The target is an inhibitor of vertebrate lysozyme family protein from unclassified Roseateles, possibly a single domain of it.

Target sequence: MNLKNCLLRALFVLACSTSLSAHADYAWDLLKRPEFKSAYLKVLGPKASQSWIAKLLGPSEQATRTTIGGEEYIFANSCKPHACDTDNLAIAFGLVSKQVFVLLHEDSGTNVLFGAPPVAVKAEIEAYYLKSFVAR

Starting nanobody, numbered sequentially along the chain: QVQLQESGGGLVQAGGSLRLSCAGSGRTFRRMSMAWFRQAPGKEREFVSSIDPEENGAVYRDSVKGRFTIARDNAANAVYLQMNSLKPEDTAVYYCAAYNLIRLLIYWGQGTQVTVSS

The two are predicted to dock like this:
């Protein structure tokens, strides 16, 4: 059923609401959005040659949504299978701007912040990273 | 090594003000970003405000912008959160954090309770 038909049925509206939350719930689900996939691979450049970064199929917690400056963002995390403590990343995706920002940590290097986020978005992705991989 | 100790929490009426303080120790305090987080009962810890080491990048969550002000005093090894126009929804345990994500360092304080009565 498309979104238009969901508005005609109460049960389908509830299912569409819950399905939208569930479908956007993990890092790999973001790659199903063409606008995200294109921006993501572009901002990562050469880092996208690594499969765990490009495909986002490693471990991922349920994504969250945060409003920043009036725009809704999806925050998601992922890590390298069997190396989540040393090779991991956090993603911010703006649902209006279609911009992607990534905070990437690799064991062989320091954290790198991709996409040149505005100060407010930078603070939120850092907070999200801390909760995901450093703070409990 | 950085150790953090919050103070200034308490009970206040809606519309009132509180000033939270976070006393830091250690030589690297002035090189770290500082943040306040809060956790209401039954909710996840959420970002409130942050300030970079050079005081140029103060950031606030939308719901506190214009009411809360973060400041730091590197000579005193301290960070502050001035909370004005307090609302019952601001009730939470407030945590100070110091971090350097390039070095994967984070330190948390123990938290201070803020309770806003209607």
């Amino acid at each position: 059923m498309n979104l238009k038909n969901c508005l005609l049925r109460a049960l389908f509206v509830l299912a569409c609401s819950t399905s939208l939350s569930a479908h956007a719930d993990y890092a790999w689900d973001l790659l199903k959005r063409p606008e995200f996939k294109s921006a993501y691979l572009k901002v990562l450049g050469p880092k996208a040659s690594q499969s765990w970064i490009a495909k986002l199929l490693g471990p991922s917690e349920q994504a969250t949504r945060t409003t920043i400056g009036g725009e809704e963002y999806i925050f998601a995390n992922s890590c390298k299978p069997h190396a989540c403590d040393t090779d991991n990343l956090a993603i911010a995706f703006g649902l209006v701007s279609k911009q992607v920002f990534v905070l990437l940590h690799e064991d062989s290097g320091t954290n790198v912040l991709f996409g040149a986020p505005p100060v407010a978005v930078k603070a939120e992705i850092e907070a999200y990273y801390l909760k995901s991989f450093v703070a409990r | 090594q950085v150790q953090l100790q919050e103070s200034g929490g308490g009970l206040v009426q809606a519309g009132g003000s509180l000033r939270l303080s976070c006393a830091g120790s250690g030589r690297t305090f002035r090189r770290m970003s500082m943040a306040w987080f809060r956790q209401a009962p039954g909710k996840e810890r959420e970002f409130v405000s942050s300030i970079d080491p050079e005081e140029n990048g103060a950031v606030y969550r939308d719901s506190v912008k214009g009411r809360f002000t973060i400041a730091r005093d590197n000579a005193a090894n301290a960070v502050y959160l001035q909370m004005n126009s307090l609302k019952p929804e601001d009730t939470a345990v407030y945590y100070c954090a110091a971090y350097n994500l390039i070095r994967l360092l984070i330190y948390w304080g123990q938290g201070t309770q803020v309770t806003v009565s209607s």

All structures and mutation effects described here come from computation, and none has been measured.

The first round tests Val59→Leu in the binder's CDR2, and the variant ranks far lower than the starting design. Valine rests against target helix residues Val119, Ala120 and Ala123, whereas leucine yields no reliable model of the complex. The longer side chain may not fit this close to the helix.

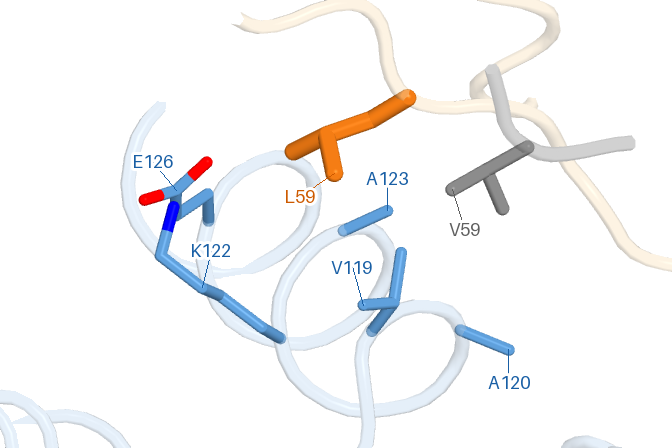
Val59→Leu near target Val119, Ala120 and Ala123, with the old side chain in gray, the new one in orange and target residues in blue. Throughout, dashed lines are the polar contacts of just the one model drawn; only those that persist from model to model count as bonds in the text.

Ser50→Asn + Leu101→Arg is predicted to bind much more weakly. Ser50, in CDR2, only grazes target Ala123. Leu101, in CDR3, lies against target Glu126, Tyr129 and Leu130 and makes a backbone hydrogen bond to Asn111. The variant cannot be placed with confidence. Arginine plausibly suits this largely nonpolar site poorly, but the two effects are not separated.

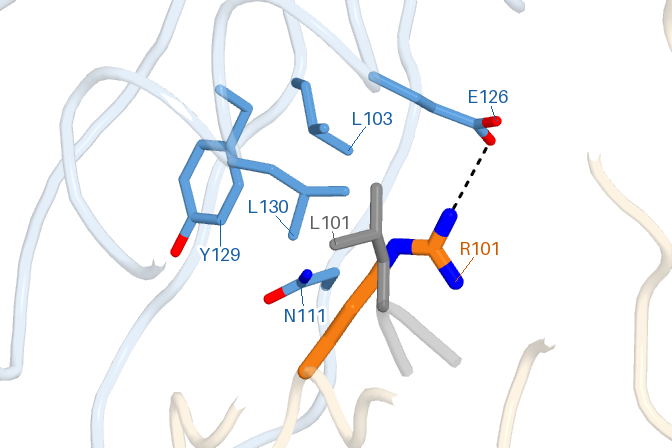
Leu101→Arg near target Asn111, Glu126, Tyr129 and Leu130.

The CDR3 mutation Tyr99→Asp is computed to be strongly unfavorable. Tyrosine contacts target Leu130, and with aspartate no dependable binding mode emerges. The likely costs are the lost ring and a negative charge close to target Glu126.

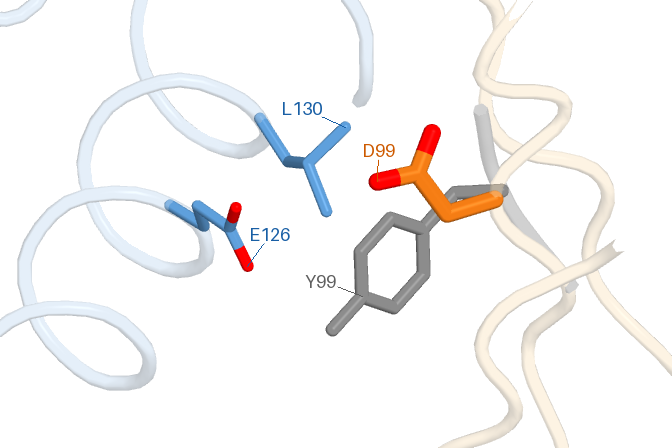
Tyr99→Asp near target Glu126 and Leu130, with the variant laid onto the earlier pose.

With Gly57→Val in CDR2, the design is expected to be a much stronger binder, and it becomes the baseline. Glycine scarcely reaches target Val119, while valine meets both Val119 and Ala123, apparently covering an exposed hydrophobic patch. The pose also shifts: the binder's framework Phe47 gains target Leu130 and Lys131, its Glu55 gains Val119, and its Leu104 leaves His105 and Tyr129.

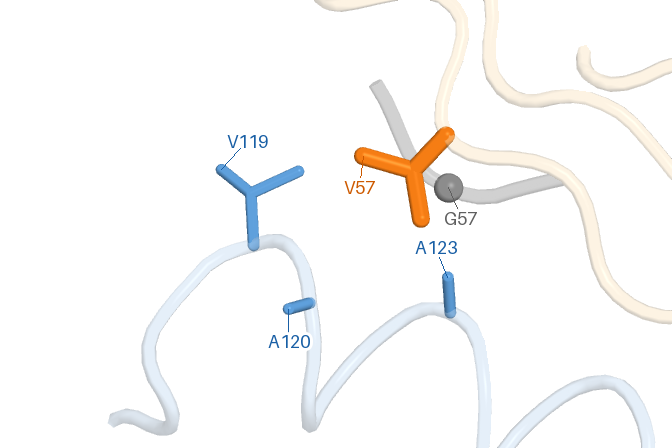
Gly57→Val near target Val119, Ala120 and Ala123, with the old binder laid onto the new pose.

Ser50→Gly + Leu101→Pro ranks far below the new baseline and has no well-defined pose. Ser50 makes only marginal contact with target Ala127, so Leu101 is the likelier source of the loss, though it is not isolated. Proline cannot reach as far toward target Tyr129 and Leu130, and its constrained backbone may disturb the hydrogen bond to Asn111.

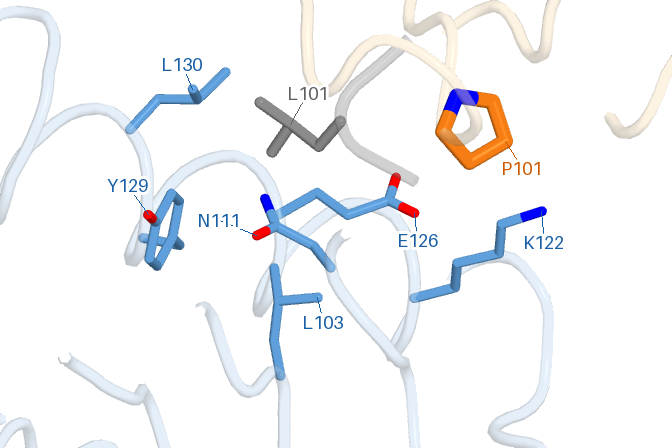
Leu101→Pro near target Asn111, Glu126, Tyr129 and Leu130.

Weaker binding is predicted for Ser50→Leu + Val59→Asn. Leu50 turns a glancing contact with target Ala127 into a steady one. Asn59 keeps Ala127 and hydrogen-bonds to target Glu124, but gives up valine's packing against Ala123 and Glu124. The polar bond may not repay that loss, or Leu50 may crowd the helix.

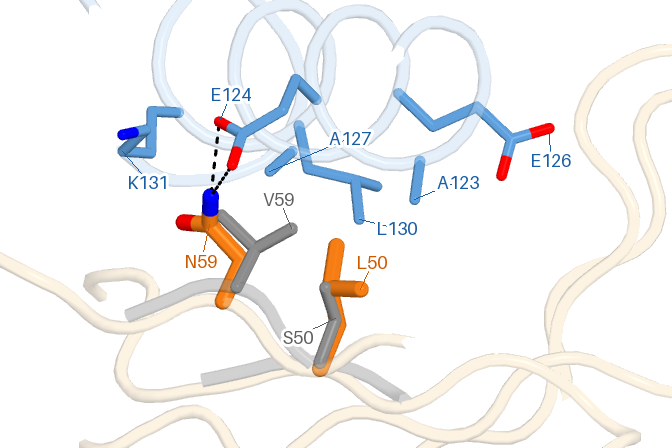
Ser50→Leu + Val59→Asn near target Ala123, Glu124 and Ala127.

Val57→Glu is computed to be highly unfavorable. Glutamate still touches target Val119, but trades Ala123 for Ala120. None of these side chains can pair with a carboxylate, which suggests a penalty for placing charge on a hydrophobic patch.

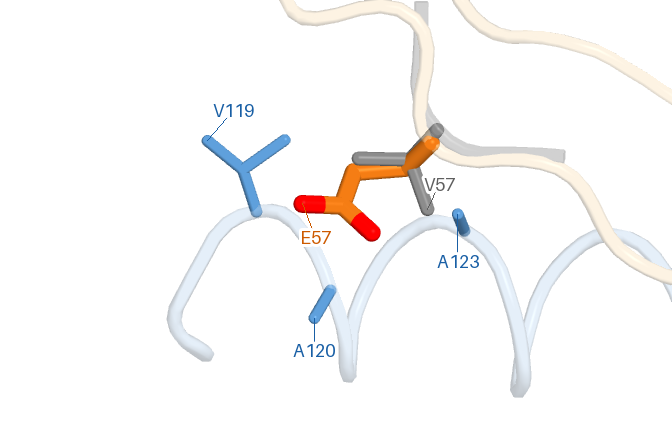
Val57→Glu near target Val119, Ala120 and Ala123.

In CDR3, Ile102→Leu + Leu104→Gly ranks higher, and both mutations enter the baseline. Residue 102 keeps target Leu113 and exchanges Asn111 for Val112, a more hydrophobic partner on the same strand. Residue 104 gives up its packing on target Thr110 and Asn111, retaining only a faint contact with the latter. The gain could reflect a better leucine fit, a more flexible loop or both.

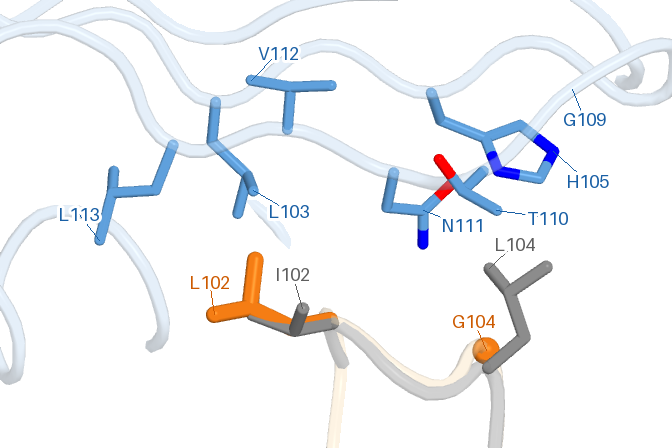
Ile102→Leu + Leu104→Gly near target Thr110, Asn111, Val112 and Leu113.

The combination Glu55→Asp + Tyr99→Asp + Leu102→Met + Ile106→Val is expected to be a far weaker binder. In the baseline, Glu55 contacts target Val119, Tyr99 contacts Leu130, Leu102 contacts Val112 and Leu113, and Ile106 brushes Leu130 and Val134. No trustworthy arrangement is found for the variant. Tyr99→Asp was very unfavorable alone and may be enough to explain this, so little can be said of the other mutations.

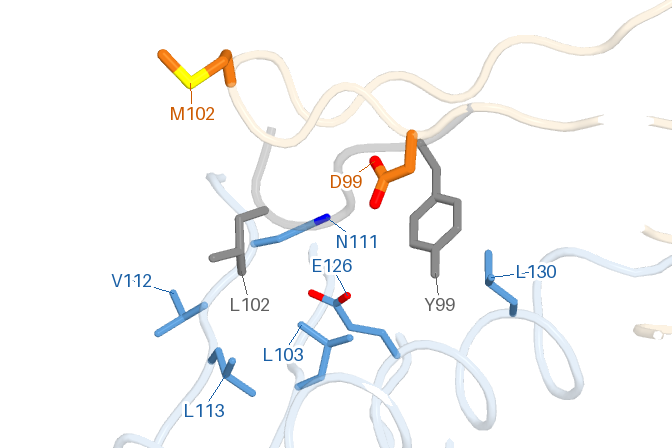
Tyr99→Asp and Leu102→Met near target Val112, Leu113, Glu126 and Leu130, with the variant laid onto the earlier pose.

Tyr99→Trp ranks much lower. Tryptophan keeps target Leu130 and adds packing and a hydrogen bond with Glu126. Elsewhere, binder Arg45 gains target Ala135, while binder Leu102 loses Leu113. The added contacts do not explain the drop, but the larger ring may push CDR3 away from the target strand.

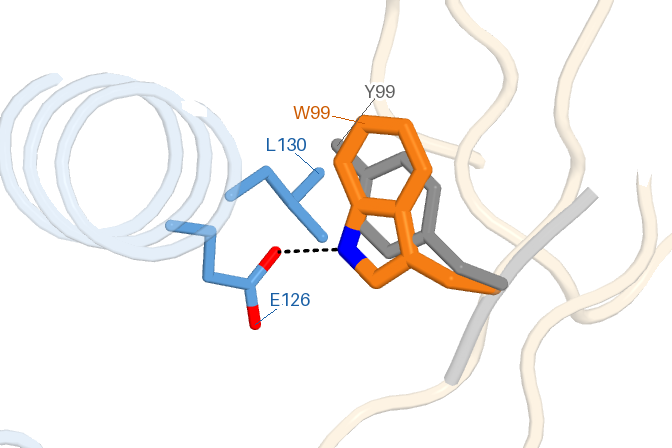
Tyr99→Trp near target Glu126 and Leu130.

Tyr99→Lys + Gly104→Asn is also predicted to bind far more weakly. The mutations replace the ring on target Leu130 and add a side chain beside target Asn111, and the modelled complex becomes too uncertain to interpret. Lysine could in principle pair with target Glu126, but this result, like that for aspartate, is consistent with a need for a ring at position 99. Asn104 may also contribute.

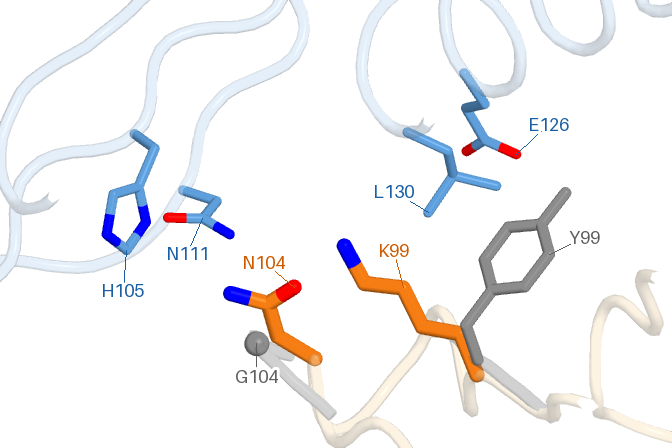
Tyr99→Lys + Gly104→Asn near target Asn111, Glu126 and Leu130, with the variant laid onto the earlier pose.

Tighter binding is predicted for Asp52→Ser + Pro53→Val + Asn56→Gly + Tyr99→Phe, and the whole set is carried forward. Phe99 keeps target Leu130 and also lies against Glu126. In CDR2, residue 52 shifts a slight contact from target Val119 to Ala123, and residues 53 and 56 have no persistent contact before or after. The binder's unchanged Glu54 forms a new salt bridge with target Lys122, perhaps because the loop around it is reshaped. No single mutation can be credited.

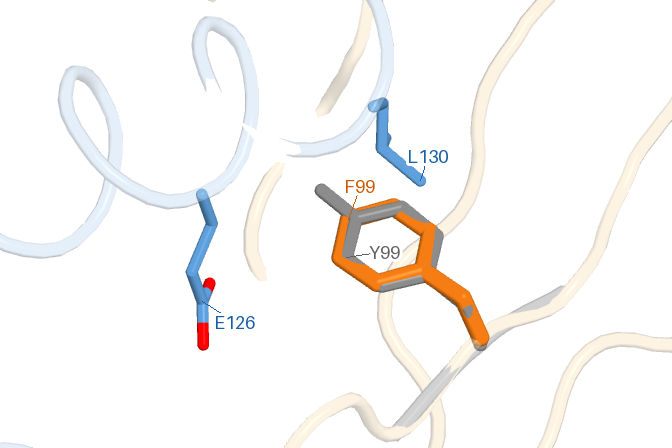
Tyr99→Phe near target Glu126 and Leu130.

Ser50→Asn + Leu101→Val ranks well below this baseline, by a large margin. Asn50 settles against target Ala127, and binder Leu102 picks up target Asn111. Val101 preserves the backbone bond to Asn111 and the contacts with target Leu103 and Tyr129, but loses Glu126 and Leu130. Valine appears too short to span the site, although Asn50 may share responsibility.

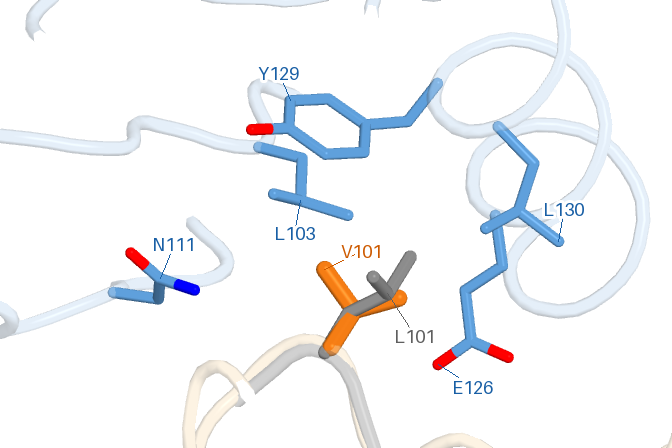
Leu101→Val near target Leu103, Asn111, Glu126, Tyr129 and Leu130.

On its own, Leu101→Glu is computed to be very unfavorable. Glutamate forms a salt bridge with target Lys122 but sits near the like charge of Glu126. Leucine's packing and its backbone bond to target Asn111 disappear, and binder Leu102 leaves target Val112 and Leu113. The salt bridge seems a poor substitute for the hydrophobic anchoring of CDR3.

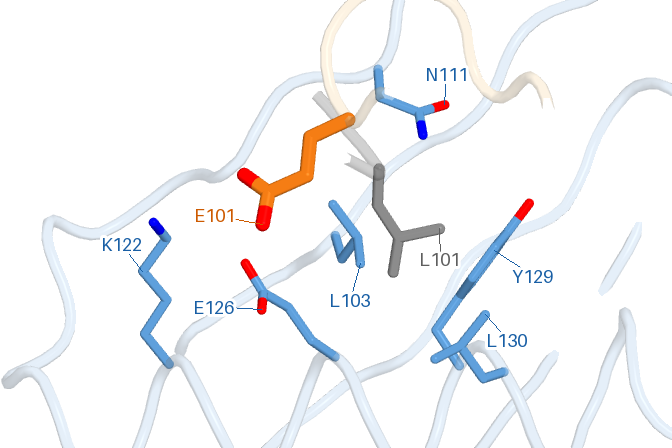
Leu101→Glu near target Lys122, Glu126, Tyr129 and Leu130.

Val57→Leu ranks about level with the baseline and is not adopted. Valine here contacts target Ala123, and leucine extends to Val119 and Ala120 as well. The patch appears to accept either aliphatic side chain, with no benefit from the extra reach.

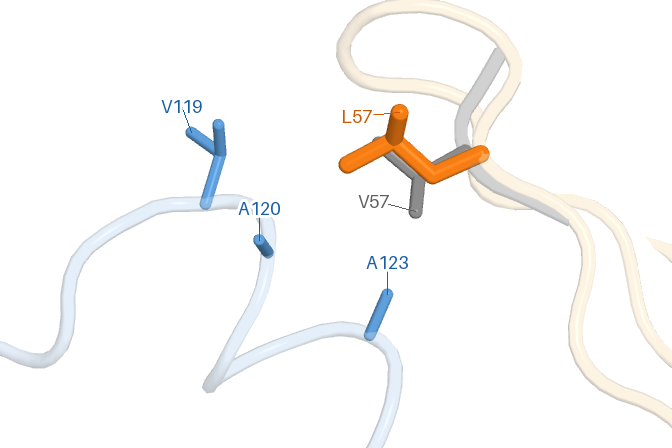
Val57→Leu near target Val119, Ala120 and Ala123.

The best design overall carries Asp52→Ser + Pro53→Val + Asn56→Gly + Gly57→Val + Tyr99→Phe + Ile102→Leu + Leu104→Gly. It ranks far higher than the starting nanobody, and its interface is predicted with confidence.

Final sequence: QVQLQESGGGLVQAGGSLRLSCAGSGRTFRRMSMAWFRQAPGKEREFVSSISVEEGVAVYRDSVKGRFTIARDNAANAVYLQMNSLKPEDTAVYYCAAFNLLRGLIYWGQGTQVTVSS

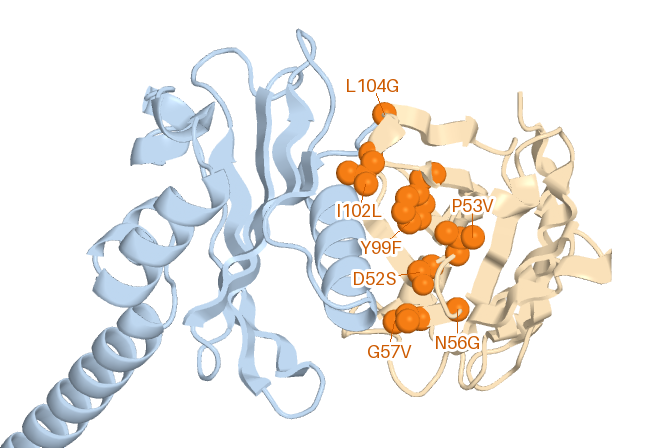
The whole final complex, with the target in pale blue, the binder in pale orange and side chains that differ from the start as orange spheres.

The predictions favor a mostly hydrophobic binder surface along the target helix from Val119 to Lys131 and the neighboring strand. In CDR2, they favor valine or leucine at 57 over target Ala123, and valine at 59 against Ala123, Glu124 and Ala127. In CDR3, they favor phenylalanine or tyrosine at 99 on target Leu130, and leucine at 101 among Leu103, Glu126, Tyr129 and Leu130, with its backbone bonded to Asn111. Binder Leu102 on target Val112 and Leu113 is supported together with Gly104. The binder's Phe37, Phe47, Ile106 and Trp108 cover the target from Ala127 to Val134, and its Glu54 pairs with Lys122, though none of these was tested alone.

The predictions disfavor charge at binder positions 57, 99 and 101, extra bulk at 59 and 99, and probably a shorter side chain at 101. New hydrogen bonds or salt bridges do not appear to compensate when they cost nonpolar packing.